The target is a helix-turn-helix LuxR-type domain-containing protein from Sphingomonas, and the binder is a nanobody, numbered sequentially along its chain rather than by an antibody scheme.

Target sequence: MLNATERVIAGRRATPTVHTPAPTSELLSLREREIAQLVTCGLSNKEIAQTLRISHWTVSTHLRRVFAKLDINRRVELCRLVTNENAPRLPG

Starting nanobody: QVQLQESGGGLVQAGGSLRLSCAASGIDISGSFMAWYRQTPGKQRERIAIITSGGNANYVDSVKGRFTISRDDAKNTMYLQMNSLIPEDTAVYYCNLDSFRGRPIAFFWGRGTQVTVSS

Structure prediction before any mutation:
């Protein structure tokens, strides 16, 4: 008999236990999300550093982690994760 | 269900001022980043100002020192104070809300308000 962990060593990947599919932004820390949001709004690393009042190096470090966590390589790939919501279907 | 409604646009003489407002409904703006974009015919929409959930702001060089973005989370409204307007500021101005909730990153857009600066 096994103690509910019959596949103790998957080895292939972590086994996230998510009842609903997690949006990709939930993989990111608070600071990483802030930086990712500013990238999707078109800010450069310099502008992000100025806006958040942190160093250029800190921005670059967080952004590298964002790319790794989202399995992307470029800023434009990050922007493709945005959905644009405009009004609408039917009036009110 | 989420709606952003810009107001305060219009015709103004060069050197004048306008204050734009963006009222949000269907979403609480606290915790979200918000921005003003503008677009002239035939050009790409450009972000001119952004304000973080914590109130930090950033501006593109062409408006820095003349425009001020602000937010009033209790009124669920963002503002753009536009001073020392020049004809090059003529554009449709759009409100943008970048949801911070950790669902798919959702940008919400307003319908835009026309600002026309005459010489």
């Amino acid at each position: 008999m096994l103690n509910a962990t019959e596949r103790v060593i998957a080895g292939r990947r972590a086994t996230p236990t998510v009842h609903t599919p997690a949006p990709t932004s939930e993989l990111l820390s608070l600071r990483e999300r802030e930086i990712a949001q500013l990238v999707t709004c078109g800010l450069s690393n310099k502008e992000i550093a100025q806006t958040l009042r942190i160093s250029h190096w800190t921005v670059s470090t967080h952004l590298r982690r964002v790319f790794a966590k989202l399995d992307i390589n470029r800023r434009v790939e990050l922007c493709r994760l945005v959905t644009n919501e405009n009004a609408p279907r039917l009036p009110g | 269900q989420v709606q952003l409604q810009e107001s305060g646009g219009g015709l103004v003489q060069a050197g004048g001022s306008l204050r734009l407002s963006c009222a949000a409904s269907g979403i609480d703006i606290s915790g979200s980043f918000m921005a003003w974009y503008r677009q002239t015919p035939g050009k790409q929409r450009e972000r001119i100002a952004i304000i973080t959930s914590g109130g930090n702001a950033n501006y593109v060089d062409s408006v820095k020192g003349r425009f001020t973005i602000s937010r009033d989370d209790a009124k669920n409204t963002m503002y753009l104070q536009m001073n020392s307007l020049i004809p090059e500021d003529t554009a449709v101005y759009y409100c943008n809300l970048d949801s911070f909730r950790g669902r798919p990153i959702a940008f919400f857009w307003g319908r835009g308000t026309q600002v026309t600066v005459s010489s």

Every structure and binding outcome here is a prediction, with no experimental measurement behind it.

The starting nanobody sits across two neighboring surfaces. Its F33 (CDR1), R47 (framework), and I50, N56 and N58 (CDR2) cover a largely helical face that includes target E34, Q37, L38, C41, L43 and T51. In CDR3, D98 and F100 meet target Q37, while I105, F107 and the framework residue W109 run alongside target V82 to E85, pairing backbone to backbone. Each trial is compared with the parent sequence, meaning the best design so far.

If you make P104→L in CDR3, predicted binding to the target goes up sharply. The proline has no steady contact, whereas leucine rests against target L81 and T83. Binder D98 loses a backbone hydrogen bond to target Q37, but the new hydrophobic contact probably outweighs that, and removing proline's rigid ring may help the neighboring backbone pair with the target. L104 joins the parent sequence.

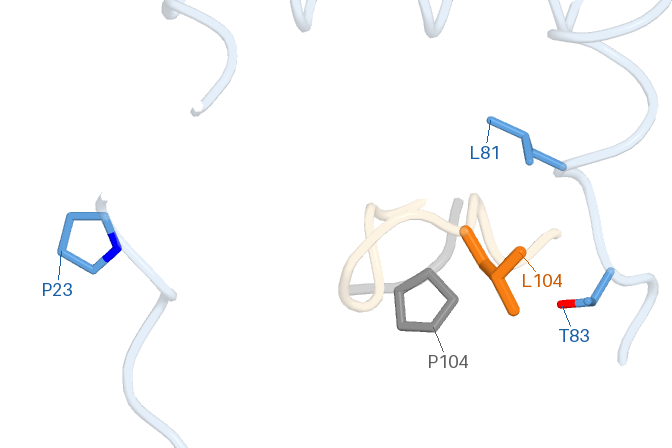
P104→L beside target P23, L81 and T83, with the old side chain in gray, the new one in orange and target residues in blue. These views use one predicted model apiece and draw its polar contacts as dashes; the description keeps to bonds found in a majority of the models.

Incorporating F107→V in CDR3 is expected to leave affinity about the same. Valine gives up the ring's contacts with target T40, C41 and N84, but still touches V82 and keeps the backbone hydrogen bonds to T83 and E85. The aromatic ring therefore looks dispensable. The parent sequence stays as it is.

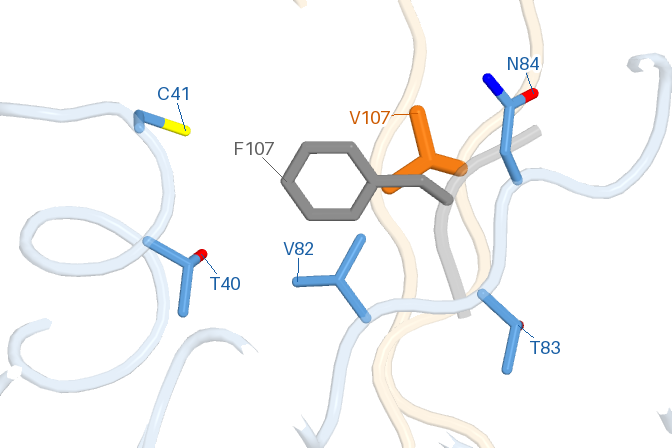
F107→V with target T40, C41, V82, T83 and N84.

Next comes N58→K in CDR2, and the result is predicted to bind much more loosely than the parent sequence. Asparagine lies against target L43 and T51 and hydrogen bonds to T51. Lysine keeps only L43, suggesting that it is too long to reproduce that short polar link. N58 stays.

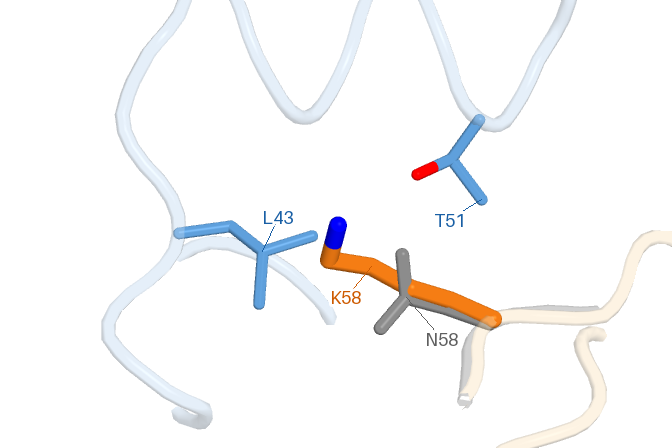
N58→K near target L43 and T51, with the old binder laid onto the new pose.

If you make I105→S in CDR3, modelled binding goes down. Isoleucine sits against target T40 and V82, with its backbone hydrogen bonded to L81 and T83. Serine retains V82 and T83 but loses T40 and L81. A small polar side chain probably fills this spot too poorly, and it is not carried forward.

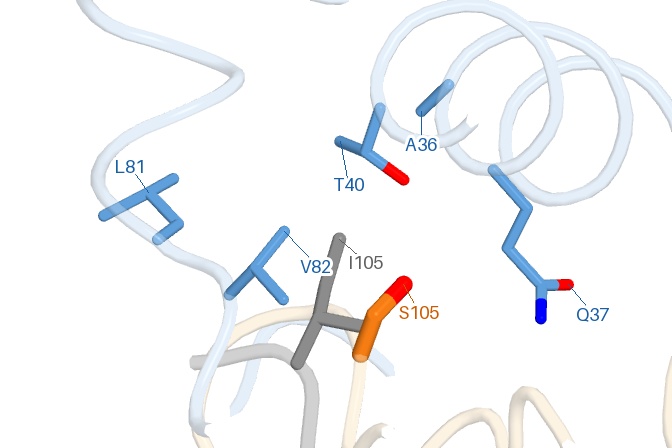
I105→S with target Q37, T40, L81 and V82.

Incorporating I105→T is predicted to reduce affinity sharply. Threonine is branched like isoleucine, yet only the backbone bond to target T83 survives, and binder F107 also loses touch with target T40 and N84. Branching evidently cannot replace nonpolar bulk, though the contacts do not fully explain why threonine fares worse than serine. I105 stays.

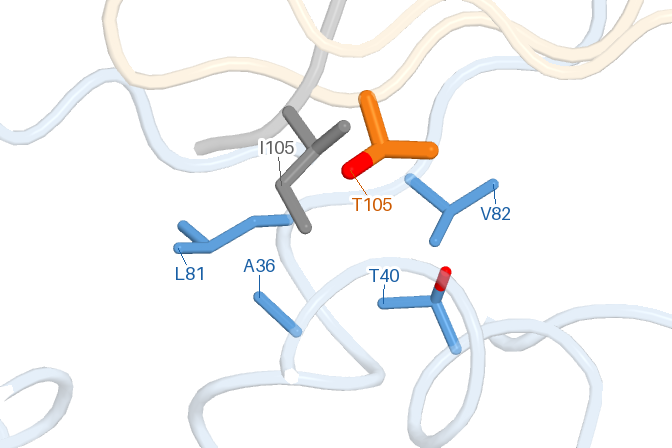
I105→T with target A36, T40, L81 and V82.

The substitution under evaluation is now F100→I in CDR3, and it yields a looser predicted binder than the parent sequence. Both side chains lie against target R33 and Q37, and binder D98 even gains contacts with target Q37 and C41. The contacts offer no clear reason for the decline. Isoleucine is set aside.

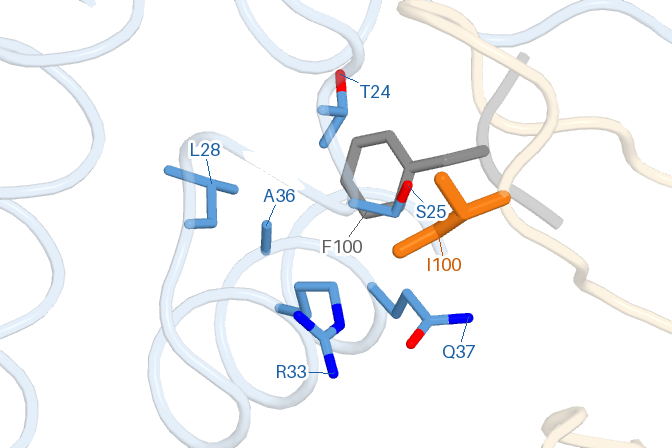
F100→I with target T24, L28, R33 and Q37.

If you make D98→A in CDR3, predicted binding stays put. The aspartate's hydrogen bond to target Q37 gives way to one from the alanine backbone, while binder I105 loses target T40 and binder F107 loses target N84. The acidic group seems to add little overall, and the parent sequence is unchanged.

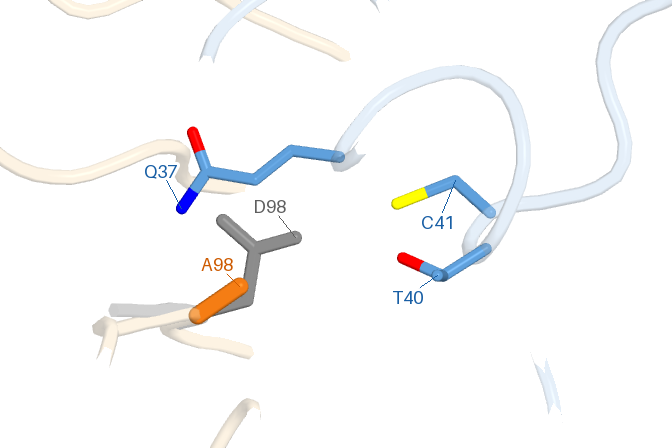
D98→A with target Q37, T40 and C41.

Incorporating N58→R is expected to reduce affinity by a wide margin. Arginine keeps target L43 and forms a salt bridge with E47, but like lysine it abandons T51. Both long, positive replacements lose the same hydrogen bond, which suggests that asparagine's close fit is worth more than a new charge pair. N58 remains.

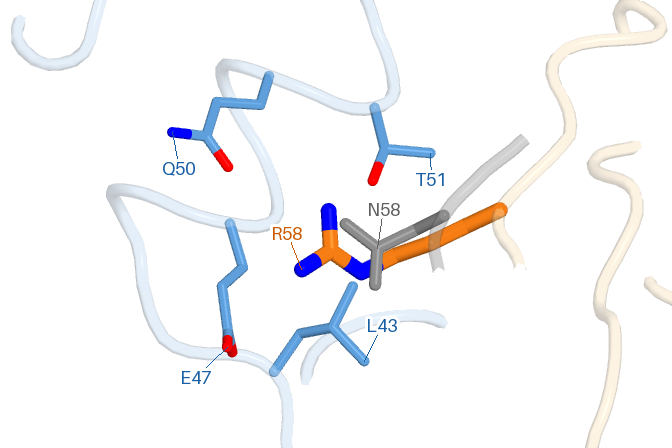
N58→R with target L43, E47, Q50 and T51.

With F107→R under evaluation, the result is a tighter predicted binder than the parent sequence. Arginine keeps the phenylalanine's contacts with target V82 and N84 and its backbone bonds to T83 and E85. In place of the ring's packing against T40 and C41, it hydrogen bonds to the T40 backbone. A long nonpolar stem with a polar tip plausibly suits this site, offering a bond that neither phenylalanine nor valine can. Elsewhere, binder T52 reaches target L38 and binder S53 bonds to target E34. R107 joins the parent sequence.

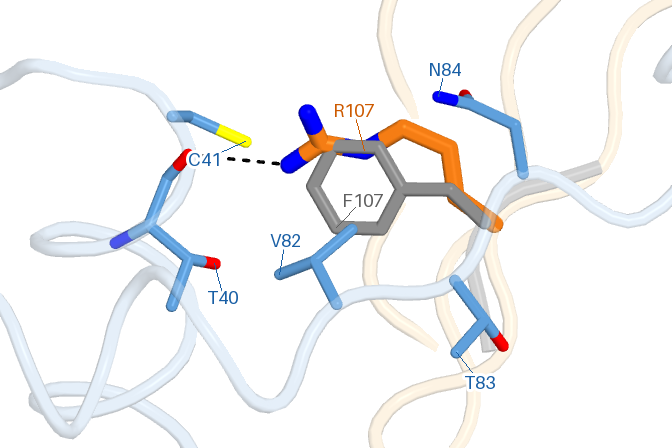
F107→R with target T40, C41, V82, T83 and N84.

If you make N56→F in CDR2 together with F100→E, R103→T and F108→K in CDR3, predicted binding falls steeply. F56 loses the asparagine's hydrogen bond to the target T51 backbone and trades L52 for R53. E100 bonds to target S25 but leaves L28, R33 and Q37. T103 only grazes the target, where arginine leaned on P21, and K108 adds a salt bridge to E85. Lost packing at position 100 is a plausible cause, but no single substitution can be blamed. The set is dropped.

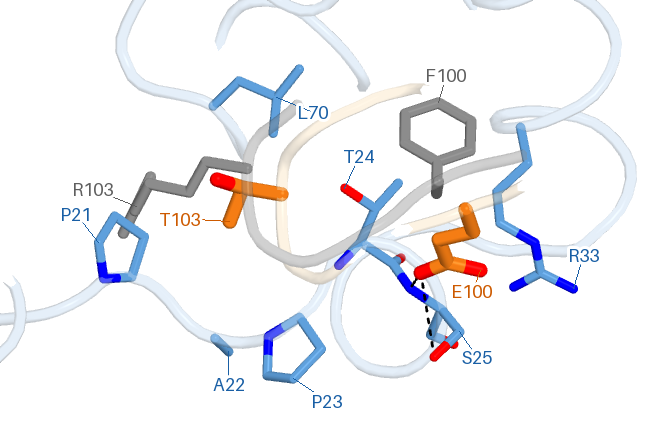
F100→E and R103→T with target P21, A22, P23, T24, S25 and R33.

Incorporating R103→V alone should not alter predicted affinity appreciably. The arginine's contact with target P21 is exchanged for packing on P23 and T24, plus a backbone hydrogen bond to T24. This part of CDR3 appears able to settle against the target in more than one way. The parent sequence keeps R103.

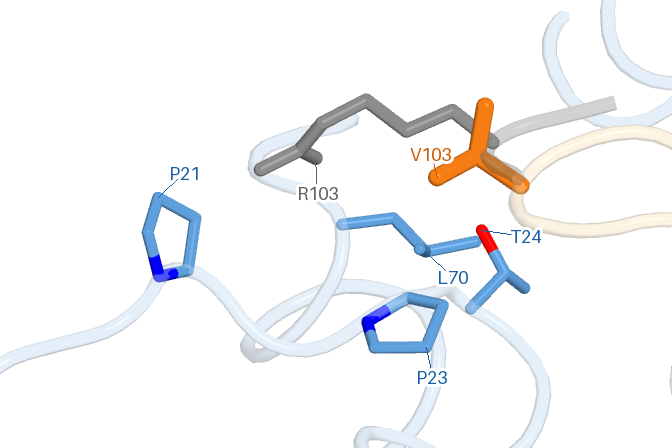
R103→V with target P21, P23, T24 and L70.

The next trial evaluates T52→P in CDR2, which gives a looser binder than the parent sequence in the model. Threonine rests on target L38, whereas proline touches T51 instead, and the neighboring binder S53 loses its hydrogen bond to target E34. Proline's constrained backbone may reshape the loop unfavorably. T52 stays.

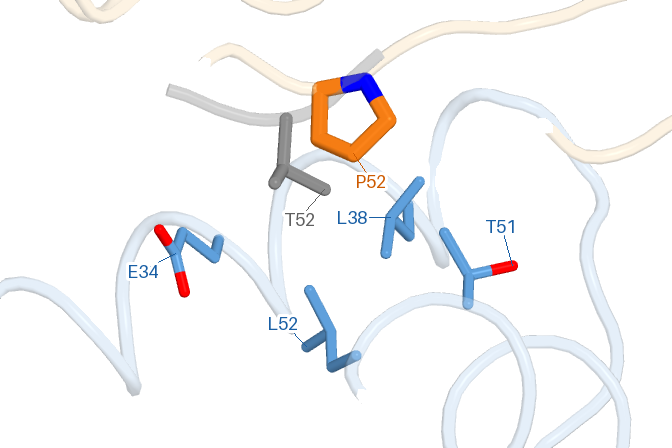
T52→P with target E34, L38, T51 and L52.

If you make G54→R in CDR2, computed binding holds roughly level. Glycine's backbone hydrogen bond to target E34 is replaced by a salt bridge to E34 and packing on L30. However, the arginine also approaches the like charge of target R31, and binder S53 loses its bond to E34. The gains and costs seem to cancel, and G54 is retained.

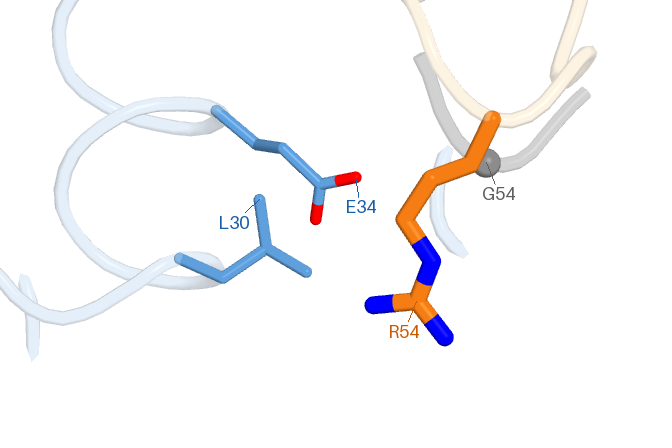
G54→R with target L30 and E34.

Incorporating I50→L and S53→F in CDR2, along with F100→L and F108→K in CDR3, is predicted to boost affinity. L50 keeps target L38 and trades L43 for C41. F53 gives up serine's hydrogen bond to target E34 and spreads across L30, R33 and E34, while binder T52 and N56 take up hydrogen bonding to E34. L100 holds target T24, R33 and Q37 but releases L28. K108 adds a salt bridge to its contact with target E85.

The credit cannot be divided among these substitutions, and K108 also appeared in the earlier set that fared poorly. All four enter the parent sequence.

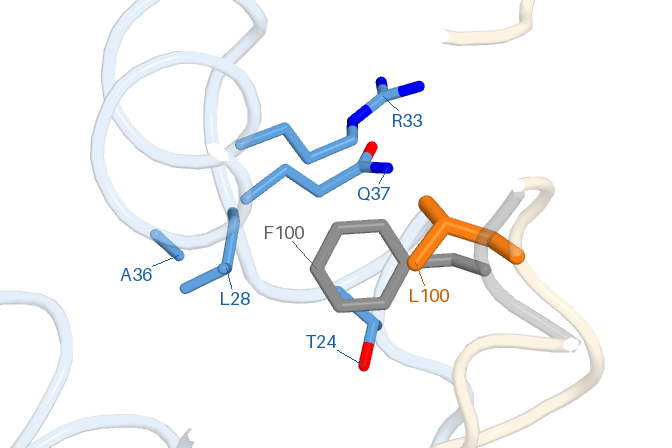
F100→L with target T24, L28, R33, A36 and Q37.

When I105→A is evaluated, the resulting nanobody is a looser predicted binder than the parent sequence, and its pose shifts. Alanine loses the isoleucine's packing on target T40 and V82 and its backbone bonds to L81 and T83, ending up against N86. Binder L100 and G102 also let go of target T24. Together with serine and threonine, this suggests that isoleucine's bulk holds CDR3 in register. I105 is kept.

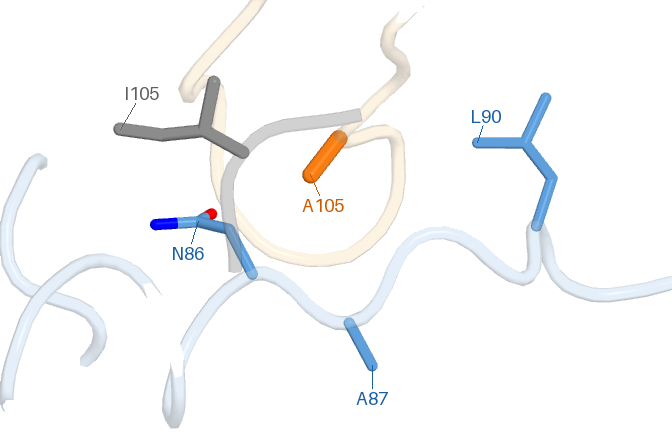
I105→A near target N86, A87 and L90, with the old binder laid onto the new pose.

If you make F53→Y, predicted binding goes down. Tyrosine still touches target L30 and E34 but loses R33, and binder N56 loses its hydrogen bond to E34. The added hydroxyl may keep the ring from seating as phenylalanine does. The parent sequence keeps F53.

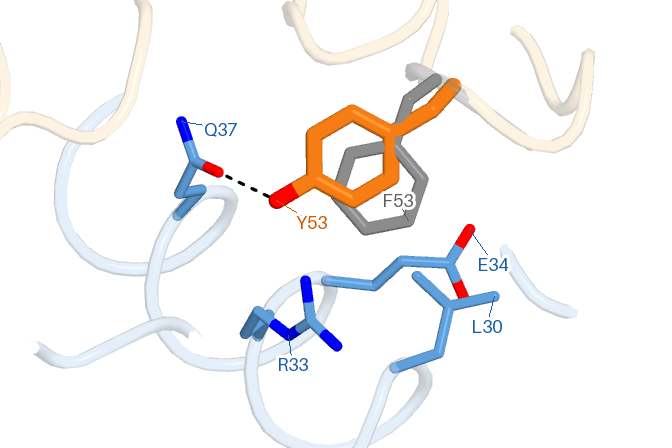
F53→Y with target L30, R33, E34 and Q37.

Incorporating F53→G is also expected to reduce affinity. With no side chain, the position loses target L30 and R33 and merely brushes E34, while binder T52 loses its hydrogen bond to E34. This single change supports the idea that the phenyl ring contributes in its own right. F53 stays.

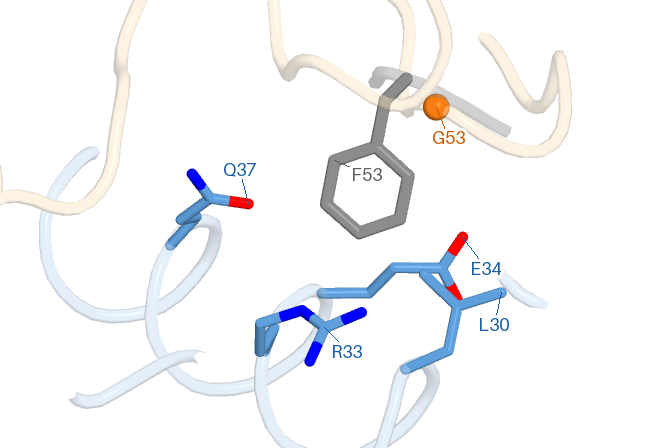
F53→G with target L30, R33, E34 and Q37.

The substitution evaluated next is L50→G, and it makes a looser predicted binder than the parent sequence. Leucine covers target L38 and C41, whereas glycine makes no lasting contact, and binder N58 loses its hydrogen bond to target T51. The patch seems to need a hydrophobic side chain, although this does not show that leucine beats the original isoleucine. L50 stays.

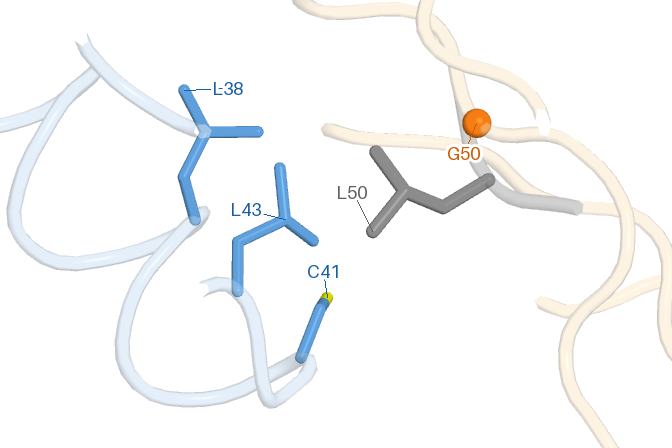
L50→G with target L38, C41 and L43.

The best design overall carries I50→L, S53→F, F100→L, P104→L, F107→R and F108→K. It is predicted to bind far better than the starting nanobody, with a confidently modelled interface.

Final sequence: QVQLQESGGGLVQAGGSLRLSCAASGIDISGSFMAWYRQTPGKQRERIALITFGGNANYVDSVKGRFTISRDDAKNTMYLQMNSLIPEDTAVYYCNLDSLRGRLIARKWGRGTQVTVSS

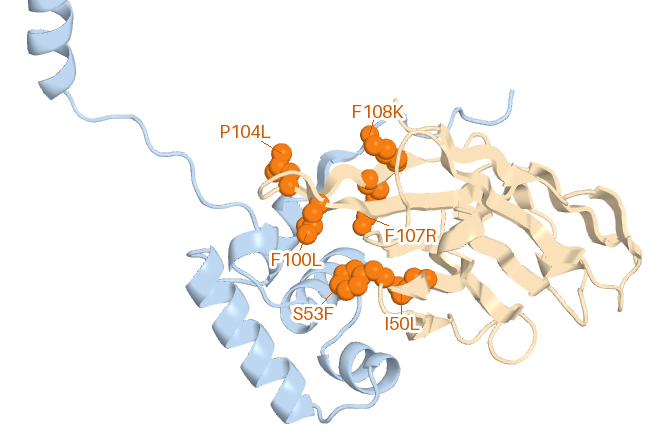
The whole final complex, with the target in pale blue, the binder in pale orange and side chains that differ from the start as orange spheres.

The predictions favor a binder whose CDR3 pairs backbone to backbone with target L81 to E85 and supports that pairing with hydrophobic side chains: leucine at 104 against target L81, and isoleucine at 105 against T40 and V82. Arginine at 107 is preferred for its apparent ability to pack along the strand and bond to the T40 backbone. Leucine at 100 and lysine at 108, which pairs with target E85, fit the best design but were never tested alone.

On the helical face, the predictions favor a hydrophobic residue at binder position 50 over target L38 and C41, threonine at 52 beside E34 and L38, phenylalanine at 53 across L30, R33 and E34, and asparagine at 58 bonded to T51. Binder positions 54, 98 and 103 tolerate the replacements tried. The predictions argue against small or polar residues at 105, long positive ones at 58, proline at 52 or 104, isoleucine at 100, tyrosine at 53, and glycine at 50 or 53. A new salt bridge alone is no guarantee of better predicted binding, especially when it displaces a close-fitting hydrogen bond.